Side-chain replacements in a minibinder against a Nostocales acyl-CoA thioesterase

The target is an acyl-CoA thioesterase from Nostocales, or possibly one domain of it. Enzymes of this family hydrolyze acyl-CoA thioesters to a free acid and coenzyme A.

Target sequence: MKKICLDLEIYTYQIDFVGHVNNSVYQQWMEIGRTKLLEAVGMPIHAIAERGFVPILVQTNITYKNPLYLGDRVRLDLWLSELRAASAILDFRFFNGDNTLVAEAQQKGLFIDRETKRPRRLQTEERELFSPYVVSEFSANSNRETARV

Starting minibinder, 71 residues: LSKLTPEERAELFVERTTEFFKQGGQDNIEITPTVDEDGDRTVTVNYLPYTEMIRENLPEDDEEYKMIMNN

In silico complex, binder last:
């Protein structure tokens, strides 16, 4: 199982008035991660749209464990914890420069037809493109150490 | 502002997240803050147009419905 690993930067405009990274920045970081995943599987968002379907989010769940501050280094890891015919669940882990888990998140997504707005099933070959990034029960215990893409 | 309580931080998060989505032209969301057993703040954002689409278009025993709605 592969995962997407990103080194992210913190800039002054991302800091809120209490001195922490603004919560909306995590949403933006997760969007970057999803974009990189789609690129890595050969289905960048514009290519999917040309095929007549788009990915959408149905739910985001995020748990904040430690704050991030200006000057911190940030690493984001993400992978697919579930992949179904038309839907997926992505898991996210955010780490600071000391390799401390600062946040974890899950996003539930759906592929929909652009015209009808109804769920659109992935074809077998499309689904196979994502399969390297889908966690297996066995590899879930070791995925934090090894994947680079 | 000085230190915020967990409840005050959750309220600020909801306000900031709502503002972020409004700036992106999306204001049809539901935000639910909770605190887990370890005291960590958790926030769930539901994107209501798509949540409603799932409820209206998939039966409750559908595997997609169960993965998204019952998790």
């Amino acid at each position: 199982m592969k995962k997407i690993c990103l080194d992210l930067e913190i800039y002054t405009y991302q800091i809120d008035f209490v001195g922490h990274v603004n919560n909306s920045v995590y949403q933006q970081w997760m969007e970057i991660g999803r974009t990189k995943l789609l690129e890595a599987v050969g289905m960048p968002i514009h290519a999917i749209a040309e095929r007549g379907f788009v990915p959408i989010l149905v739910q985001t769940n995020i748990t904040y464990k430690n704050p991030l501050y200006l000057g911190d280094r940030v690493r984001l890891d993400l992978w697919l914890s579930e992949l179904r015919a038309a839907s997926a669940i992505l898991d996210f882990r955010f780490f600071n420069g000391d390799n401390t888990l600062v946040a974890e998140a899950q996003q539930k997504g759906l592929f929909i037809d652009r015209e009808t707005k109804r769920p659109r099933r992935l074809q077998t070959e499309e689904r196979e493109l994502f399969s390297p990034y889908v966690v297996s029960e066995f590899s879930a215990n070791s995925n934090r150490e090894t994947a680079r893409v | 502002l000085s230190k915020l309580t967990p409840e005050e931080r959750a309220e600020l998060f909801v306000e900031r997240t709502t503002e972020f989505f409004k700036q992106g032209g999306q204001d049809n969301i539901e935000i639910t803050p909770t605190v887990d057993e370890d005291g960590d703040r958790t926030v769930t954002v539901n994107y209501l147009p798509y949540t409603e689409m799932i409820r209206e278009n998939l039966p409750e025993d559908d595997e997609e419905y169960k993965m998204i709605m019952n998790n």

The site centers on a target strand running from Ile56 to Tyr64, which pairs with the binder's second strand. On one side, the binder's first helix lies against a target helix bearing Asn23, Ser24 and Gln27, near the loop that holds Phe17. On the other, its second and third helices cover a largely nonpolar patch around target Val58, Leu110 and Pro119 and reach the turn from Arg84 to Ser87. None of these binders has been made or assayed; all structures and binding effects are predictions. Each design makes one replacement in the template, meaning the best design so far, and is compared with it.

1. N46K, in the binder's second strand, leaves predicted affinity about level. Asn46 donates or accepts a hydrogen bond at target Gln59, whereas lysine simply rests against that residue. Elsewhere, binder Thr44 gains packing with target Asn61 and the backbone of binder Glu63 bonds to target Arg84, while the backbone of binder Ile68 loses its bond to target Lys108. Either the bond to Gln59 is worth little or these shifts offset its loss. The template keeps Asn46.

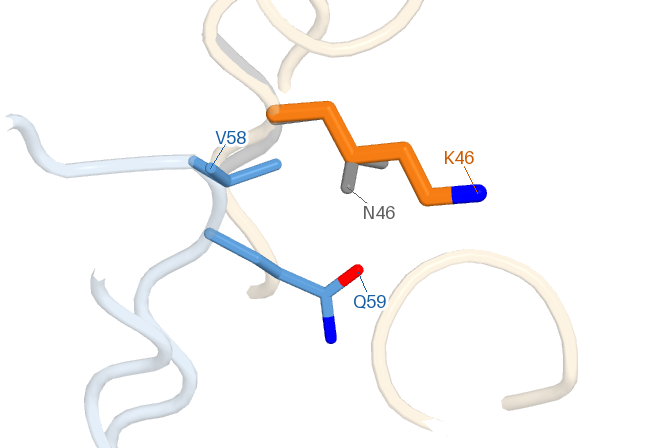
N46K beside target Val58 and Gln59, with the old side chain in gray, the new one in orange and the target's residues in blue. These views use one predicted model apiece and draw its polar contacts as dashes; a bond that most other predictions lack is treated as absent in the text.

2. With I54L, in the second helix, the design ranks about the same as the template. Ile54 touches both Val58 and Leu110 of the target. Leucine, equal in size but branched farther from the backbone, holds only Leu110, and binder Asp or Glu chemistry at the turn is also slightly disturbed, as Glu64 loses its bond to the backbone of target Ser87. The nonpolar patch appears to accept either isomer, and Ile54 stays.

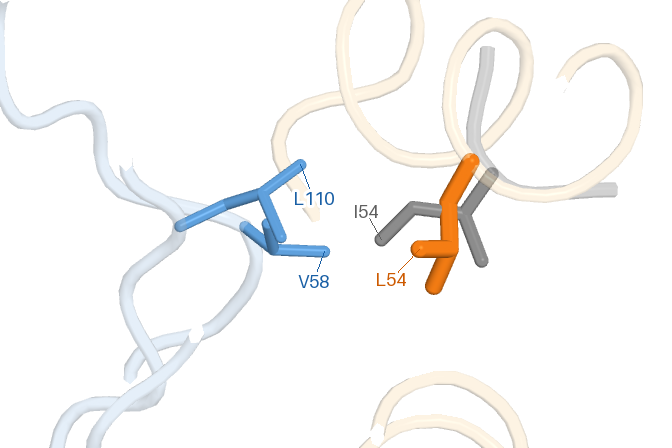
I54L with target Val58 and Leu110.

3. F20H, in the first helix, makes no clear difference to the ranking. Phe20 lies against target Ser24 and Gln27, and the smaller, more polar histidine keeps only Ser24. Across the interface, binder Glu64 trades its hydrogen bonds with target Ser87 for plain contact, and the backbone of binder Glu63 bonds to target Arg84. This polar stretch of the target seems to tolerate a polar ring, although histidine finds no hydrogen-bond partner there. The template is unchanged.

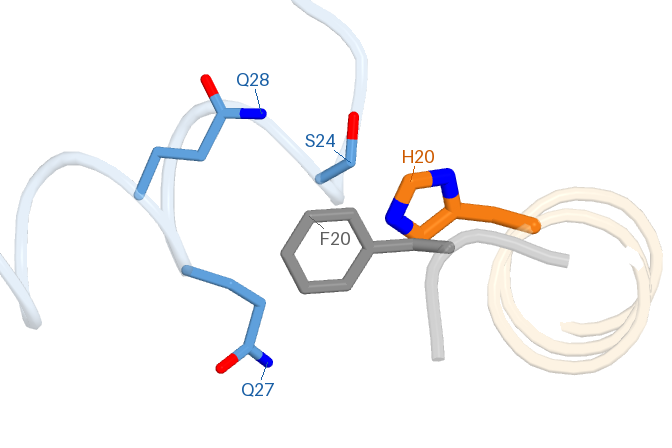
F20H with target Ser24, Gln27 and Gln28.

4. E64D shortens an acidic side chain in the third helix, and predicted affinity rises. Glu64 already hydrogen-bonds to the backbone of target Ala85, Ala86 and Ser87 and to the Ser87 hydroxyl. Aspartate preserves all of this, while its packing shifts from target Arg84 and Ala86 to Ala85, Ala86 and Ser87. Binder Asn57 also settles against target Arg118, and binder Ile68 against target Leu110. Backbone NH groups in a turn make a good cradle for a carboxylate. A shorter side chain probably fills it with less flexibility to lose, and may draw the neighboring helices closer. This design becomes the template.

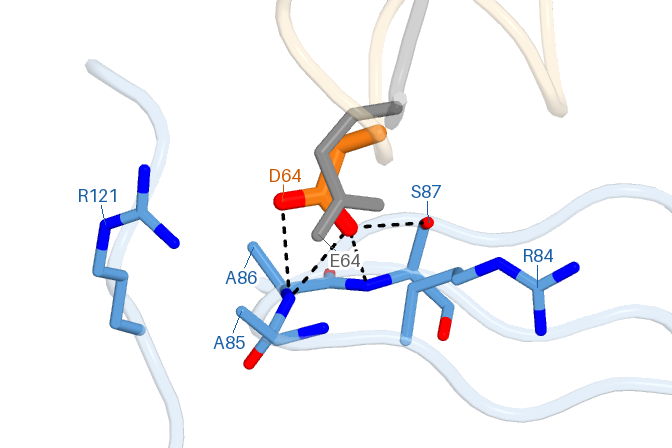
E64D with target Arg84, Ala85, Ala86, Ser87 and Arg121.

5. The design carrying Y47F, in the second strand, ranks higher. Removing the hydroxyl removes a hydrogen bond to target Thr60, but the ring now sits against Thr60 as well as Leu57, Val58 and Gln59, and the backbone pairing with Val58 holds. In the first helix, the backbone of binder Phe13 gains a bond to target Asn23, and binder Arg16 meets target Asp16 and Asn22. Binder Thr44 loses its bond to target Asn61. A hydroxyl must shed water to enter an interface, and the bond to Thr60 may not repay that cost. Phe47 is carried forward.

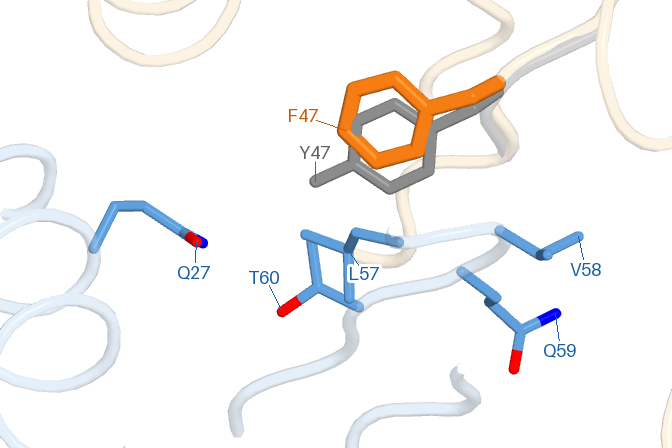
Y47F with target Gln27 and Leu57 through Thr60.

6. F20Y adds a hydroxyl to a ring in the first helix, and predicted affinity rises. In the current template, Phe20 contacts target Ser24, Gln27 and Gln28. Tyrosine stays against the two glutamines and extends a hydrogen bond to target Glu31. Contacts lapse between binder Leu1 and target Val18 and between binder Phe47 and target Thr60. A carboxylate is a strong acceptor for a phenolic hydroxyl, so the new bond is the likely source of the gain. That would also fit the neutral result with histidine, which is shorter and makes no such bond. Tyr20 joins the template.

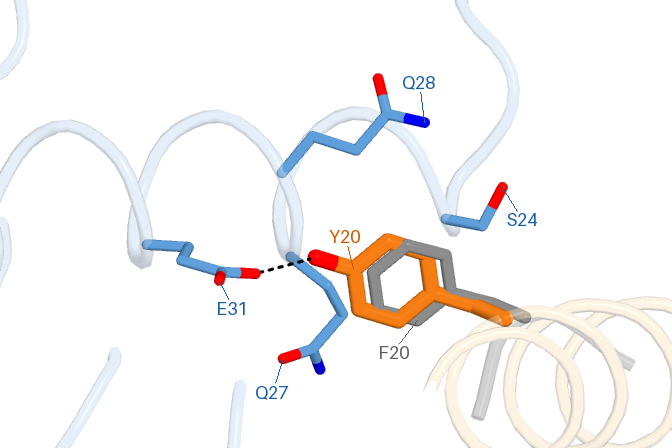
F20Y with target Ser24, Gln27, Gln28 and Glu31.

7. After L12M, also in the first helix, predicted affinity holds steady. Leu12 only grazes target Phe17 and Asn23, while the longer methionine makes firmer contact with Phe17. Methionine generally sits well against aromatic rings, but the benefit here may be too small to outweigh the cost of ordering a flexible side chain. Leu12 is retained.

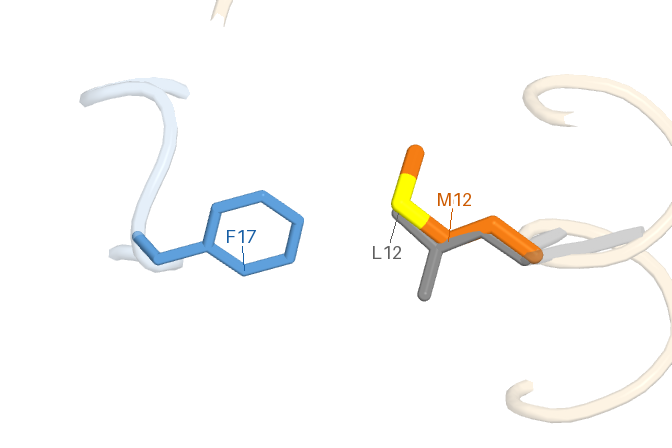
L12M with target Phe17.

8. I68V trims a side chain in the third helix and ranks level with the template. Ile68 touches target Val58, Ser87 and Leu110, and its backbone hydrogen-bonds to target Lys108. Valine gives these up and leans on Lys108 instead. Binder Phe47 regains target Thr60, while binder Tyr50 loses target Val58. The contacts alone would suggest a penalty, so they do not readily explain the result. The template keeps Ile68.

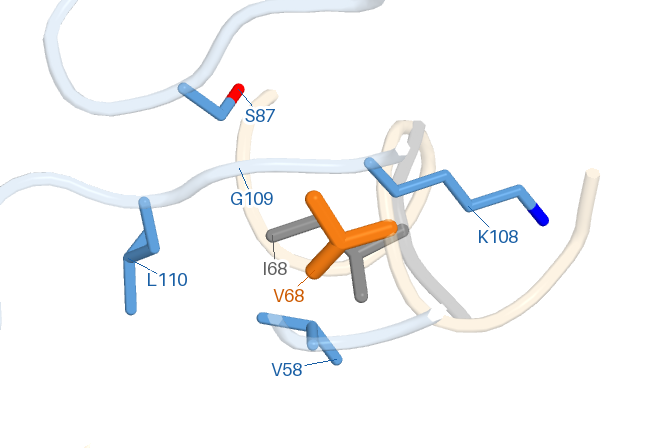
I68V with target Val58, Ser87, Lys108, Gly109 and Leu110.

9. D40A takes a charge off the second strand, with little effect on predicted affinity. Asp40 lies against target Lys65 and forms a salt bridge with it, whereas alanine merely brushes target Thr63, Tyr64 and Lys65. Salt bridges exposed to water often contribute little, because both partners are well solvated when apart, and that may be the case at this end of the strand. Asp40 remains.

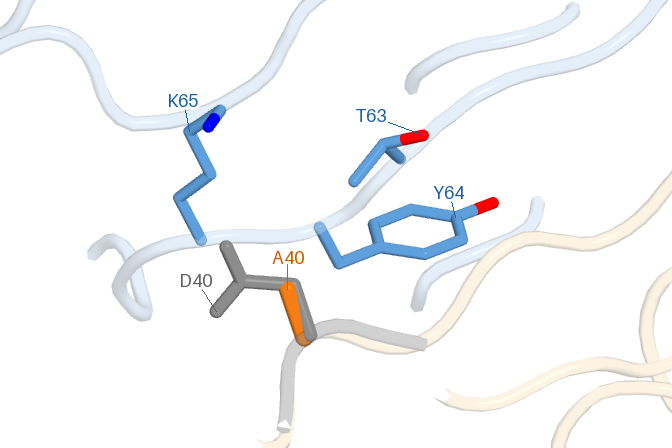
D40A with target Thr63, Tyr64 and Lys65.

10. With F21Q, in the first helix, predicted affinity falls. In the template, Phe21 rests against target Gln27 and Thr60, spanning the helix and the strand of the site. Glutamine makes no lasting contact with the target. Nearby, binder Phe13 loses its backbone bond to target Asn23, and binder Arg16 parts from target Asn22 and Asn23. New contacts of binder Asn46 with target Gln59 and binder Tyr50 with target Leu57 do not make up the difference. The ring probably helps seat the whole first helix, and the template keeps it.

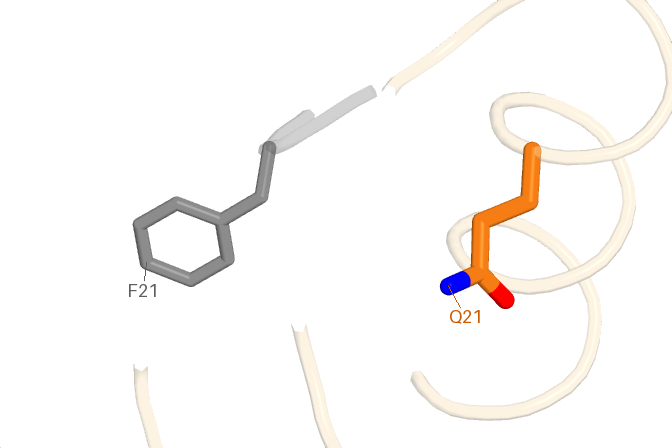
F21Q, with the old binder laid onto the new pose and no target residue near enough to be drawn.

11. R41I puts a branched, nonpolar residue in the second strand, and the design ranks higher. Arginine and isoleucine make the same backbone hydrogen bond with target Tyr64, so the direct contacts do not explain the gain. Farther along, binder Thr42 closes against target Thr63 and binder Phe47 recovers target Thr60. Beta-branched residues favor strand geometry, so isoleucine may steady the pairing. Removing a positive charge in the vicinity of target Lys65 could also help. Ile41 enters the template.

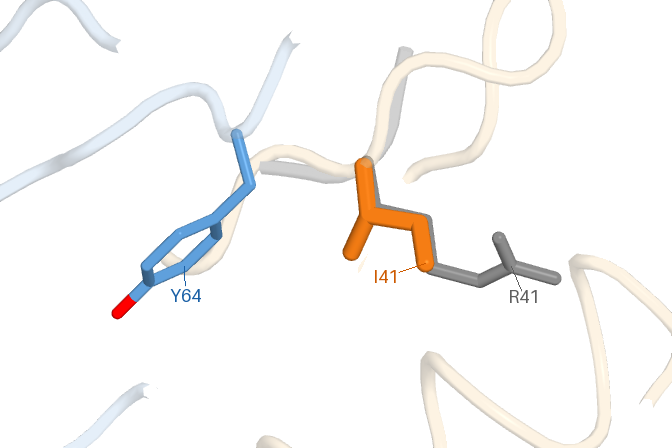
R41I with target Tyr64.

12. M53F, in the second helix, ranks lower than the template. Met53 lies against target Leu110 and Pro119. Phenylalanine keeps Pro119 but leaves Leu110, turning to Lys117 and Arg118 in the target's loop. A flexible, unbranched chain can apparently reach a nonpolar surface that the rigid ring cannot, and contact with charged loop residues seems a poor substitute. Met53 stays.

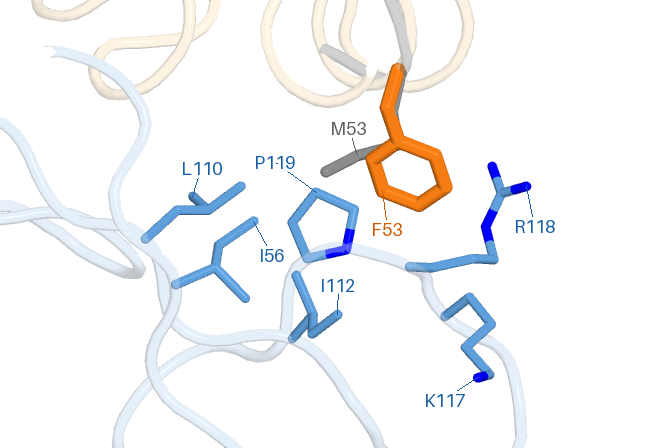
M53F with target Ile56, Leu110, Ile112, Lys117, Arg118 and Pro119.

13. M67S, in the third helix, leaves predicted affinity essentially unchanged. Met67 spreads across target Glu82, Arg84, Ser87, Ala88 and Ile89, and serine exchanges all of that for a hydrogen bond to Glu82. The bond may compensate, or methionine may gain little from so polar a surface in the first place. Either way, a broad footprint need not mark an essential residue. The replacement is not carried forward.

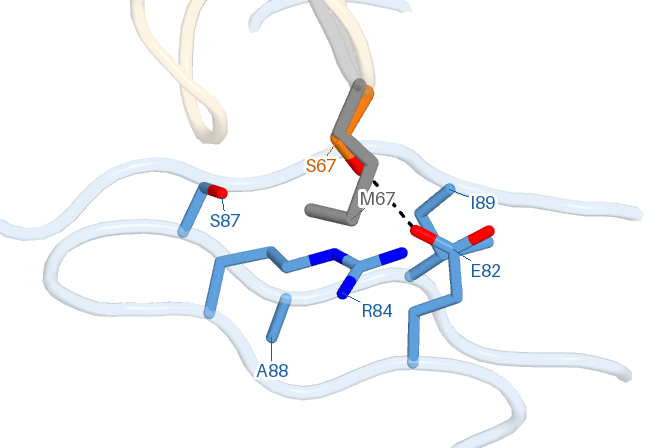
M67S with target Glu82, Arg84, Ser87, Ala88 and Ile89.

14. The I68L design ranks alongside the template. Leucine preserves the contacts with target Ser87 and Leu110 and the backbone bond to Lys108, but rests on Lys108 in place of Val58. Binder Tyr50 also loses target Val58, and binder Leu12 loses target Phe17. Taken with the valine result, this suggests that binder position 68 is fairly indifferent to the shape of its aliphatic side chain. Ile68 is retained.

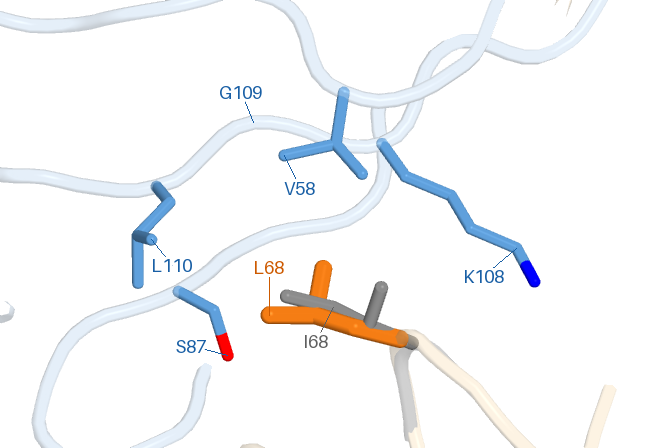
I68L with target Val58, Ser87, Lys108, Gly109 and Leu110.

15. For V43T, in the second strand, predicted affinity neither rises nor falls appreciably. Both residues pair with target Ile62 through the backbone, and no other contact changes. Threonine has nearly the shape of valine and shares its preference for strands, which probably matters more here than the added polarity. The template keeps Val43.

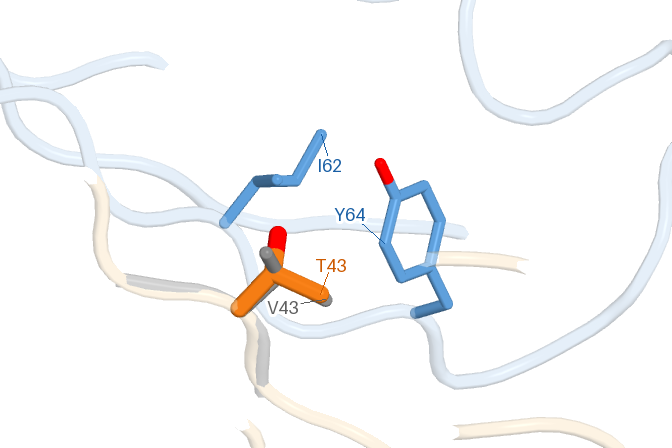
V43T with target Ile62 and Tyr64.

16. I54L, now made in the updated template, again leaves the ranking about where it is. As in design 2, leucine keeps target Leu110 and lets go of Val58. This time binder Ile68 also shifts its packing from target Leu110 to Lys108. The same outcome in two backgrounds supports the view that either isomer serves, and Ile54 stays.

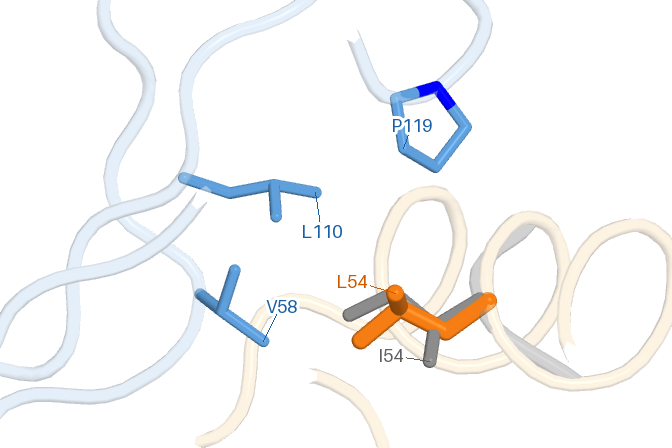
I54L with target Val58, Leu110 and Pro119.

The best of the series is design 11, which combines F20Y, R41I, Y47F and E64D. It ranks far higher than the starting minibinder, and its interface is predicted with confidence.

Final sequence: LSKLTPEERAELFVERTTEYFKQGGQDNIEITPTVDEDGDITVTVNFLPYTEMIRENLPEDDEDYKMIMNN

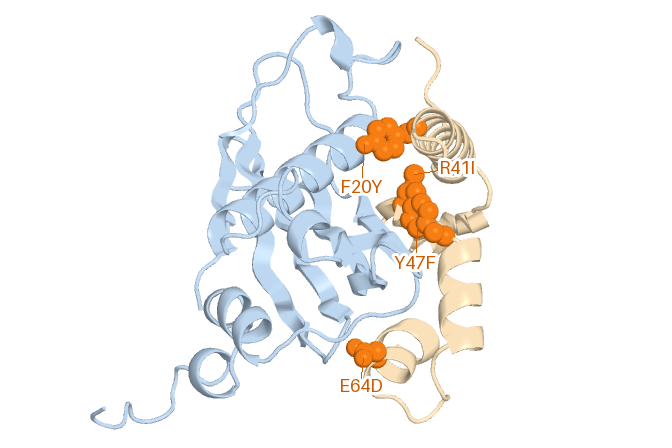
The final complex, with the target in pale blue, the binder in pale orange and the side chains that differ from the start as orange spheres.

The predictions favor a binder built around a strand whose positions 41, 43, 45 and 47 pair through the backbone with target Tyr64, Ile62, Thr60 and Val58. Beta-branched residues suit it: isoleucine ranks above arginine at 41, and valine or threonine serves at 43. At 47, phenylalanine is preferred to tyrosine, even at the price of a hydrogen bond.

On one flank, the predictions favor neighboring aromatic rings, with binder Tyr20 reaching target Glu31 and binder Phe21 spanning target Gln27 and Thr60. On the other, they favor a flexible nonpolar side chain, binder Met53, against target Leu110 and Pro119, and a short carboxylate, binder Asp64, in the target's Ala85 to Ser87 turn.

Binder positions 12, 40, 46, 54, 67 and 68 tolerate the replacements tried, at least singly, though only nonpolar residues are sampled at 12, 54 and 68. The changes to avoid, on predicted affinity, are trading the ring at 21 for a polar side chain such as glutamine and placing a rigid ring such as phenylalanine at 53.